The binder covered a patch of the RNA-binding protein KhpA, from Actinomycetota, where the side of a beta sheet met short helical stretches and their adjoining loops. It was an antibody Fv, with its heavy chain (HC) mostly over the helices and loops and its light chain (LC) mostly over the strands. Every structure and every verdict here came from prediction, and no affinity was measured.

The target sequence, possibly a single domain of the protein: MAEAPAGEADGGQGLVAATLTYIAKALVEHPDDVEVSTSPGDGATTVFRLQVNNEDMGRVIGRHGRTARAIRQVTRAAAAKAGVSVYIEIVG

The starting binder: VH: QVQLVQSGAEVKKPGSSVKVSCKASGYTFSKYLLHWVRQAPGQGLEWIGWIIPSAEYTEYNEKFKGKATITADESTNTAYMELSSLRSEDTAVYYCARPAGNAGMVYWGQGTLVTVSS VL: DIQMTQSPSTLSASVGDRVTITCRSSQSFYYFSPNNYLEWYQQKPGKAPKLLIYKASTLASGVPARFSGSGSGTEFTLTISSLQPDDFATYYCFQSRFYPFTFGQGTKVEVK

A model of the two together, with the target as the first chain:
């Protein structure tokens, strides 16, 4: 059954991006400034970059990085389900 | 008005350390990233890292890990950068800078010259 | 690390000239992102840098309209449509897309 390559053609990256985007938009005061982008990492790893408004960086990082670690853990769970190796960068 | 006021120039000997301060006013200090950037005499700009004071969380340029330690004190609205094991190549003007909203680094400190002389 | 290479390193110009400075990245900022996290800064001797352009083409508040930025991917351009005396300075591009963030080596615009 031939179909256009979609989320499976990007190695499941669509699920990872959607998960990260959903979480970030729920945490921030400027959801329209949330951007998730990708780039090649080391080996087969894909780097997911979360960009938020500079005023929202504290919300996404959290005290001692607690929120950022939670975001990474949930996003890595989605990555494991999708069979992709990921690295998550958070930038302001 | 947003202001970033840095500590004064320092002359240091090799092997010593220095702690540069950046006192913020006119905004909610804990809310925004604060970058550190350096410029060696006659040379270009180099990004060192950033901190979010409320999070006590930093990102470093790997080149400066082990050299620079960035901290912040919310009670005094002051960020610090400590440089350790100073060498002559650490001689530079060090700037703190804050981004605005979704723009780049709009607000800059006046710079702190650190001179390491043998 | 992403290397940002500016050209020319030094540019001699007269008041009224159109000045173009190019910044090229060693890696594409990529077509996925609608924003190019590329900024331009002006710096005069003894002073802190001043933001001119962000997201490749957006003019920062209070910056004269004669400044403009363009480009995407790997090549970016700062243009001064009619050089004024206040514009003799050194210009730096800066990328905040990939850690570590990096500046170009600078372009000095000086009096012909």
């Amino acid at each position: 059954m031939a179909e256009a390559p979609a989320g499976e053609a990007d190695g499941g990256q669509g699920l990872v991006a959607a998960t990260l985007t959903y979480i970030a938009k729920a945490l921030v005061e400027h959801p329209d400034d949330v951007e998730v982008s990708t780039s090649p990492g080391d080996g087969a790893t894909t780097v997911f970059r979360l960009q938020v408004n500079n005023e929202d960086m504290g919300r996404v990082i959290g005290r001692h990085g607690r929120t950022a670690r939670a975001i990474r853990q949930v996003t890595r769970a989605a990555a494991a389900k999708a069979g992709v190796s990921v690295y998550i960068e958070i930038v302001g | 008005q947003v202001q970033l006021v840095q500590s004064g120039a320092e002359v240091k000997k090799p092997g010593s350390s220095v702690k540069v301060s950046c006192k913020a006013s006119g905004y909610t200090f804990s809310k925004y990233l604060l970058h550190w950037v350096r410029q060696a005499p006659g040379q270009g700009l180099e990004w060192i890292g950033w901190i979010i004071p409320s999070a006590e969380y930093t990102e470093y340029n790997e080149k400066f890990k082990g050299k620079a330690t960035i901290t912040a004190d919310e009670s005094t609205n002051t960020a610090y950068m400590e440089l350790s094991s100073l060498r002559s190549e650490d001689t530079a003007v060090y700037y703190c800078a804050r981004p605005a909203g979704n723009a780049g680094m709009v607000y800059w400190g006046q710079g702190t010259l650190v001179t390491v002389s043998s | 690390d992403i290397q940002m290479t500016q050209s020319p390193s030094t540019l001699s110009a007269s008041v009224g000239d159109r000045v173009t400075i190019t910044c090229r990245s060693s890696q594409s900022f990529y077509y996925f992102s609608p924003n190019n996290y590329l900024e331009w800064y002006q710096q005069k001797p003894g002073k802190a840098p001043k933001l001119l352009i962000y997201k490749a083409s957006t003019l920062a508040s209070g910056v004269p309209a004669r400044f403009s930025g363009s480009g995407s991917g790997t090549e970016f351009t700062l243009t001064i449509s009619s050089l004024q005396p206040d514009d003799f300075a050194t210009y730096y591009c800066f990328q905040s897309r990939f850690y570590p963030f990096t500046f170009g080596q600078g372009t000095k615009v000086e009096v012909k």

Positions are counted sequentially along each chain, without an antibody numbering scheme. Binder residues carry HC or LC, and all others belong to the target. Each design was built on the running best, initially the starting binder, and compared with it.

The first design changed N to E at HC position 102, in CDR-H3, where the asparagine had only grazed target D33, N53 and N54. Against the running best, this variant lost on predicted affinity. The glutamate placed a negative charge near D33, and LC Y99 slipped off E89. Repulsion between the acidic side chains was the likely cost.

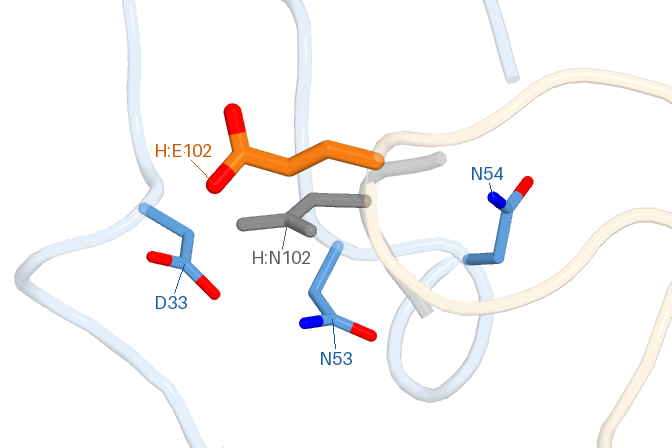
N to E at HC position 102 near target D33, N53 and N54, with the old side chain gray, the new one orange and target residues blue. Each close-up shows one of several predicted models, with close polar atoms joined by dashes; the discussion ignores those that don't recur across predictions.

Next came R to Q at LC position 97, in CDR-L3. The arginine had hydrogen bonded to target S37 and the T38 backbone, and lay against R49, which it also bonded through its own backbone. Once the mutation was made, the predicted interaction was strengthened, and this became the running best. Glutamine kept only the backbone bond to R49. Separating the positive charges apparently mattered more than the bonds given up.

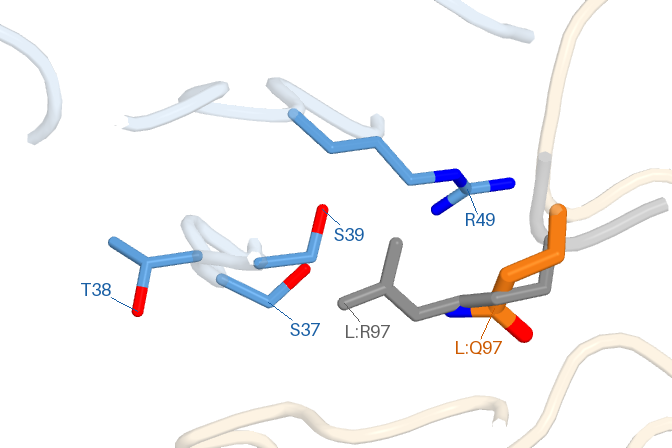
R to Q at LC position 97, with target S37, T38 and R49.

A paired design changed A to K at HC position 55 and Y to F at LC position 30. The alanine had shared a backbone hydrogen bond with target H64, while the tyrosine brushed T38 and S39. The modelled hold on the target was looser. The lysine kept that bond and reached G58, G62 and R63, and the phenylalanine had no lasting contact. A positive charge beside R63 may have hurt, though neither mutation was tested alone.

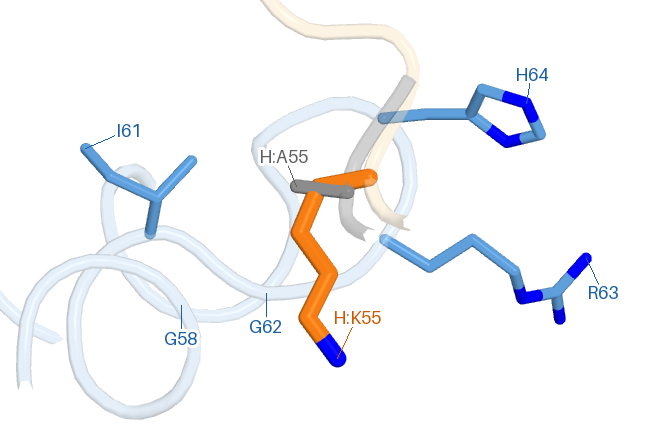
A to K at HC position 55, with target G58, G62, R63 and H64.

Another pair changed Y to R at HC position 32 and S to D at LC position 96. The tyrosine had rested against target E55 and hydrogen bonded to it, and the serine's backbone had bonded to R49. This variant lost to the running best on computed affinity. The arginine formed a salt bridge with E55 and a hydrogen bond to N54, while the aspartate kept the R49 bond. These attractive-looking contacts did not explain the loss.

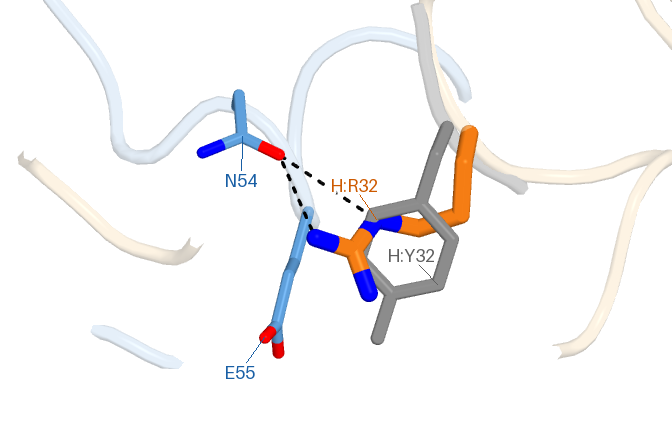
Y to R at HC position 32, with target N54 and E55.

Y to F at LC position 37 then came with Y to P at LC position 99. LC Y37 had hydrogen bonded to target E35 and leaned on R49 and Q51, while LC Y99 covered E89 and V91 and bonded to the I90 backbone. With both mutations made, the predicted interaction was undermined. Phenylalanine could not bond to E35, proline retained only E89, and LC F101 also left V91. Either mutation could have been responsible.

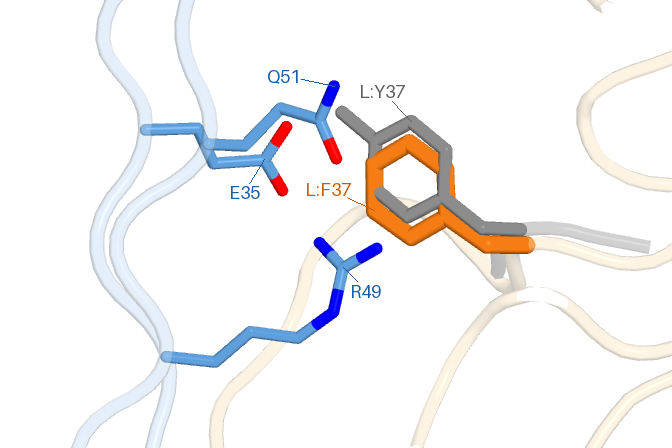
Y to F at LC position 37, with target E35, R49 and Q51.

In CDR-H2, the change was Y to K at HC position 57, where the ring had lain across target I61 and G65. The predicted hold became far looser. Lysine still touched I61 but missed G65, and LC F101 lost V91, despite some new contacts elsewhere. Glycine leaves the backbone exposed, and a flat ring probably covered that surface better than a flexible, charged chain.

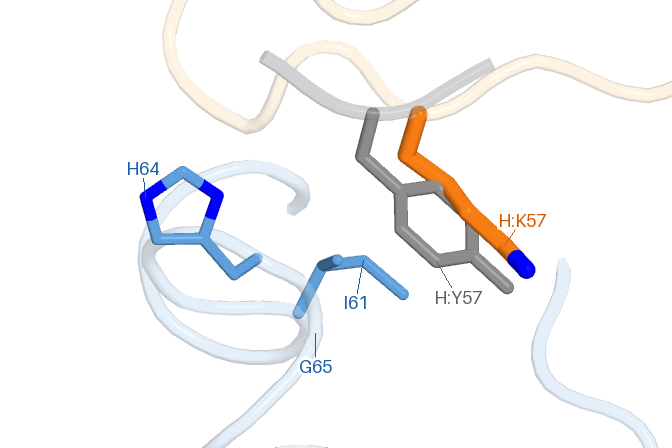
Y to K at HC position 57, with target I61, H64 and G65.

The following design changed K to G at LC position 55, a CDR-L2 residue with no persistent target contact. It lost heavily to the running best on predicted affinity. The glycine made no contact either, so direct interactions offered no explanation. Added loop flexibility, or one less positive charge facing an acidic target surface, might have contributed.

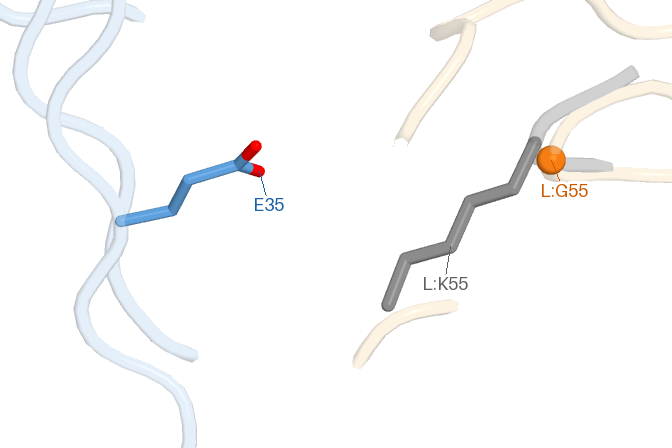
K to G at LC position 55, with target E35.

Then came Y to L at HC position 57, again replacing the ring over target I61 and G65. Once it was made, the modelled interaction was severely undermined. Leucine reached only I61. Other contacts shifted too, with HC W50 leaving M57 and backbone bonds to R63 and H64 disappearing. Being hydrophobic did not seem to be enough here.

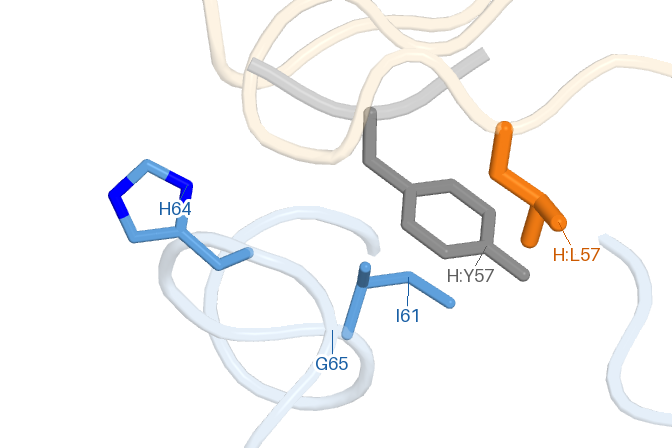
Y to L at HC position 57, with target I61, H64 and G65.

Y to I at HC position 57 was combined with Y to N at LC position 37. These tyrosines had contacted target I61 and G65, and E35, R49 and Q51, respectively. The computed hold was much looser. Isoleucine kept I61 alone, asparagine offered just a hydrogen bond to Q51, and the salt bridge from HC E56 to R63 vanished. The result fitted a need for broad side chains, but could not apportion the damage.

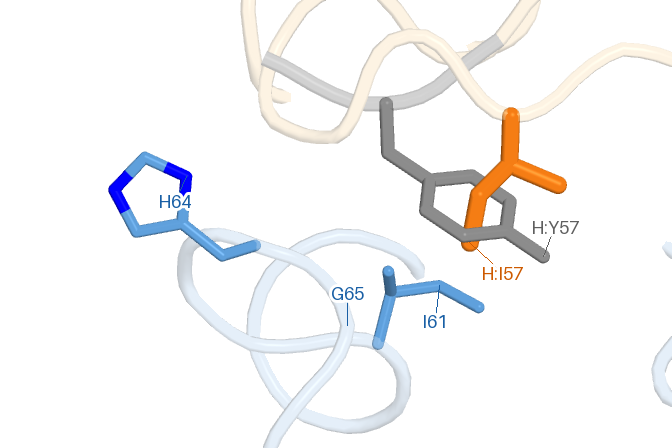
Y to I at HC position 57, with target I61, H64 and G65.

Back in CDR-L3, Q to R at LC position 97 came with P to T at LC position 100. The glutamine's backbone had bonded to target R49, and the proline had no regular contact. Against the running best, this variant lost by a wide margin on predicted affinity. The arginine kept the bond but again crowded R49 with like charge, while the threonine stayed clear of the target. Repulsion probably returned, and removing the proline may also have loosened the loop.

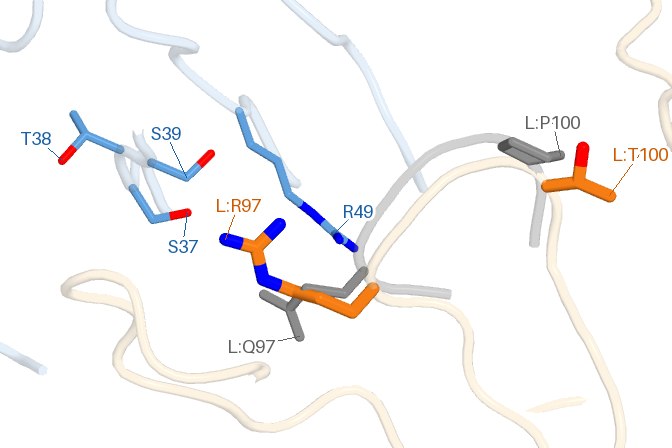
Q to R at LC position 97 and P to T at LC position 100, with target S37, T38 and R49.

In CDR-L1, a design changed Y to H at LC position 30, where the tyrosine had skimmed target T38 and S39. With this mutation, the predicted interaction was preserved at about the same level, and the running best stayed. Histidine settled against S39 and P40, but those contacts seemed to add little.

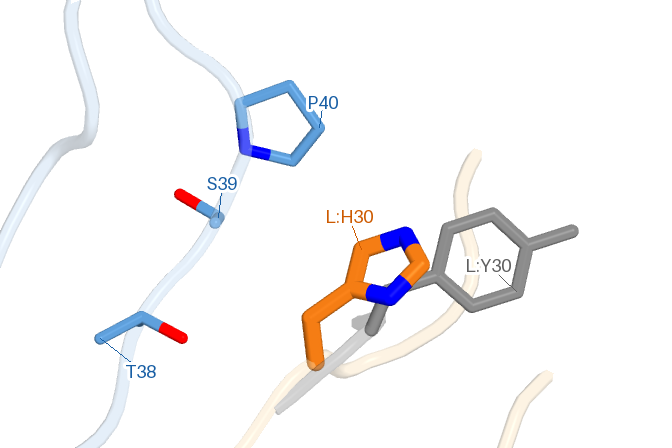
Y to H at LC position 30, with target T38, S39 and P40.

The same lightly engaged tyrosine was replaced again, by Y to P at LC position 30. The modelled hold was tighter, and this design became the running best. Proline sat against target S37, while LC F98 gave up S39. Since histidine had made contacts without a gain, proline's advantage may have lain in restraining the loop or in its fit against S37.

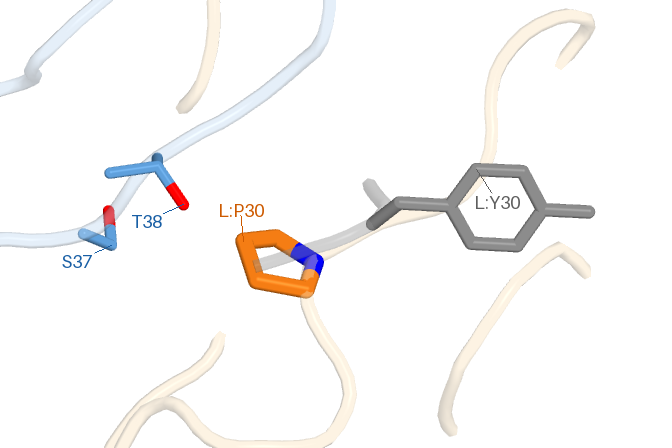
Y to P at LC position 30, with target S37 and T38.

Next, L to M at HC position 33 was paired with S to T at LC position 96. The leucine, in CDR-H1, had nestled among target N54, M57 and G92, and the serine had a backbone bond to R49. This variant won on predicted affinity and took over as the running best, carrying both mutations forward. Both new residues kept the same partners. Flexible methionine may have fitted more snugly, or branched threonine may have steadied its loop, but neither could be credited separately.

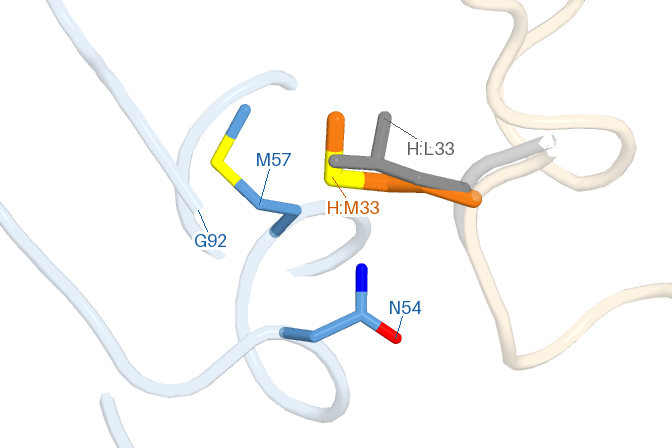
L to M at HC position 33, with target N54, M57 and G92.

P to K at LC position 34 replaced a proline resting on target E35. Afterwards the computed interaction was roughly preserved, and the running best was unchanged. The lysine touched E35 and bonded to it through its backbone, without forming a salt bridge. CDR-H3 gained hydrogen bonds to D33 and N54, while HC K31 lost its salt bridge to E55. The gains and losses plausibly cancelled.

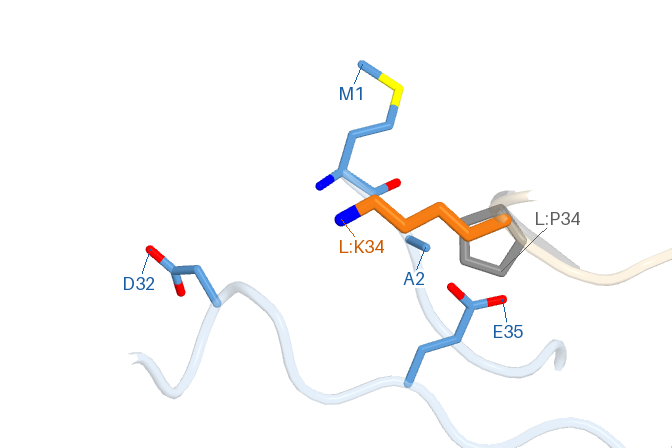
P to K at LC position 34, with target D32 and E35.

The next change was M to Y at HC position 33, where methionine lay among target N54, M57 and G92. The predicted hold turned far looser. Tyrosine kept these neighbours and even added a hydrogen bond to the G92 backbone, so the contacts alone did not account for the drop. The rigid ring may have been too bulky for the space.

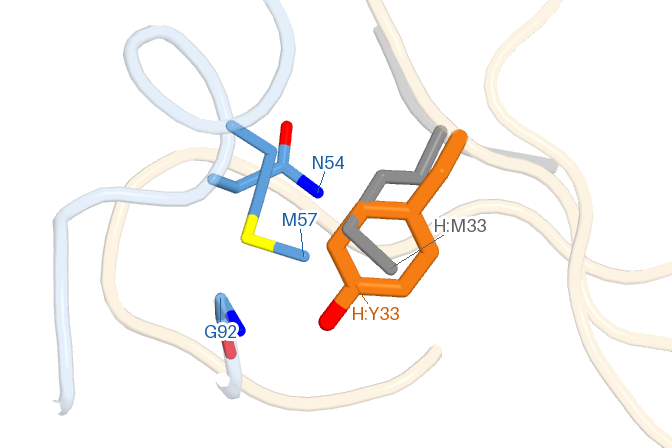
M to Y at HC position 33, with target N54, M57 and G92.

T to W at LC position 96 came together with Y to K at LC position 99. The threonine's backbone had bonded to target R49, and the tyrosine had engaged E89, I90 and V91. Against the running best, the variant lost on modelled affinity. Lysine preserved the tyrosine's contacts, while tryptophan traded R49 for Q51 and G92. LC Y37 and LC Q97 also lost R49, and HC M33 lost G92. Crowding by tryptophan was a plausible cause, though it was not isolated.

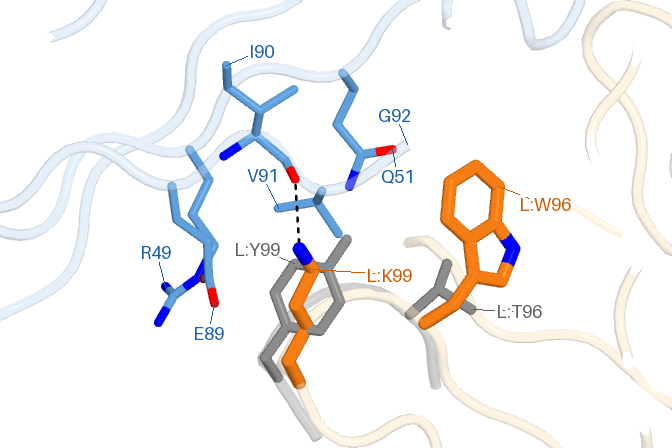
T to W at LC position 96 and Y to K at LC position 99, with target R49, Q51, E89, V91 and G92.

Another design made M to G at HC position 33, removing the side chain that met target N54, M57 and G92. The predicted interaction was badly undermined. Glycine held no contact, and other HC contacts with E55, I61 and H64 went too. Taken with the tyrosine result, this suggested a space that needed filling but tolerated little extra bulk.

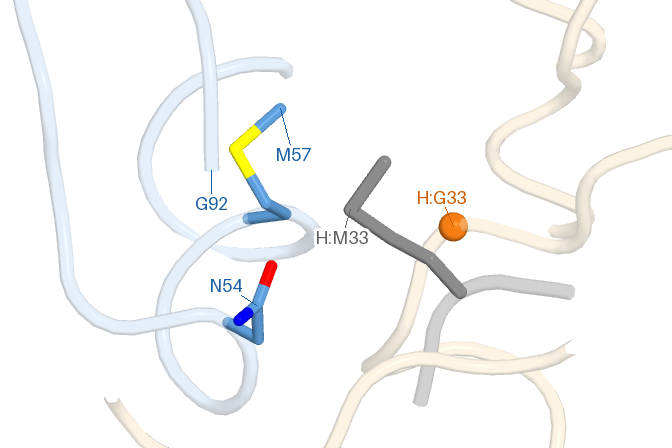
M to G at HC position 33, with target N54, M57 and G92.

Y to N at LC position 37 was then made alone, replacing the tyrosine that spanned target E35, R49 and Q51 and hydrogen bonded to E35. The computed hold was far looser. Asparagine managed only a bond to Q51, while HC M33 left G92 and LC Y99 left E89. It was probably too short to bridge the strands.

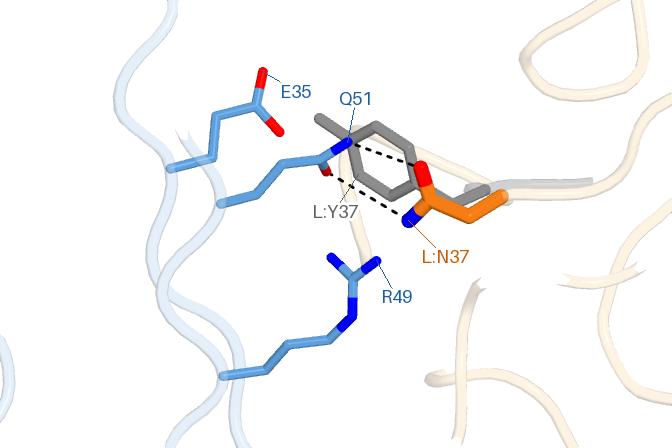
Y to N at LC position 37, with target E35, R49 and Q51.

The overall best design carried L to M at HC position 33, Y to P at LC position 30, S to T at LC position 96 and R to Q at LC position 97. It was predicted to bind far better than the starting binder, with a confidently modelled interface.

Its sequence: VH: QVQLVQSGAEVKKPGSSVKVSCKASGYTFSKYMLHWVRQAPGQGLEWIGWIIPSAEYTEYNEKFKGKATITADESTNTAYMELSSLRSEDTAVYYCARPAGNAGMVYWGQGTLVTVSS VL: DIQMTQSPSTLSASVGDRVTITCRSSQSFPYFSPNNYLEWYQQKPGKAPKLLIYKASTLASGVPARFSGSGSGTEFTLTISSLQPDDFATYYCFQTQFYPFTFGQGTKVEVK

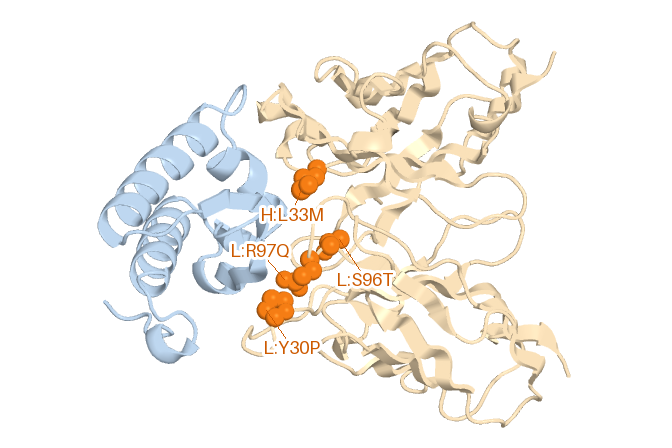
The final complex, with the target pale blue, the binder pale orange and side chains that differ from the start as orange spheres.

On the helical side of this target, the predictions favored a medium-sized hydrophobic residue at HC 33, against N54, M57 and G92, and tyrosine at HC 57, across I61 and G65. Glycine and tyrosine fared poorly at the former, as did lysine and leucine at the latter. Around them, HC K31 and HC Y32 held E55, HC W50 and HC I52 covered M57, and HC E56 paired with R63.

On the strands, the predictions favored tyrosine at LC 37 to span E35, R49 and Q51, neutral glutamine at LC 97 beside R49, and proline at LC 30. A small residue at LC 96 and tyrosine at LC 99, over E89 and V91, belonged to the best design, though both positions were only varied in pairs. LC K55 was worth keeping despite its lack of contacts. The things to avoid were like charges near D33 or R49, smaller replacements for the tyrosines at HC 57 and LC 37, and extra hydrogen bonds bought at the expense of fit.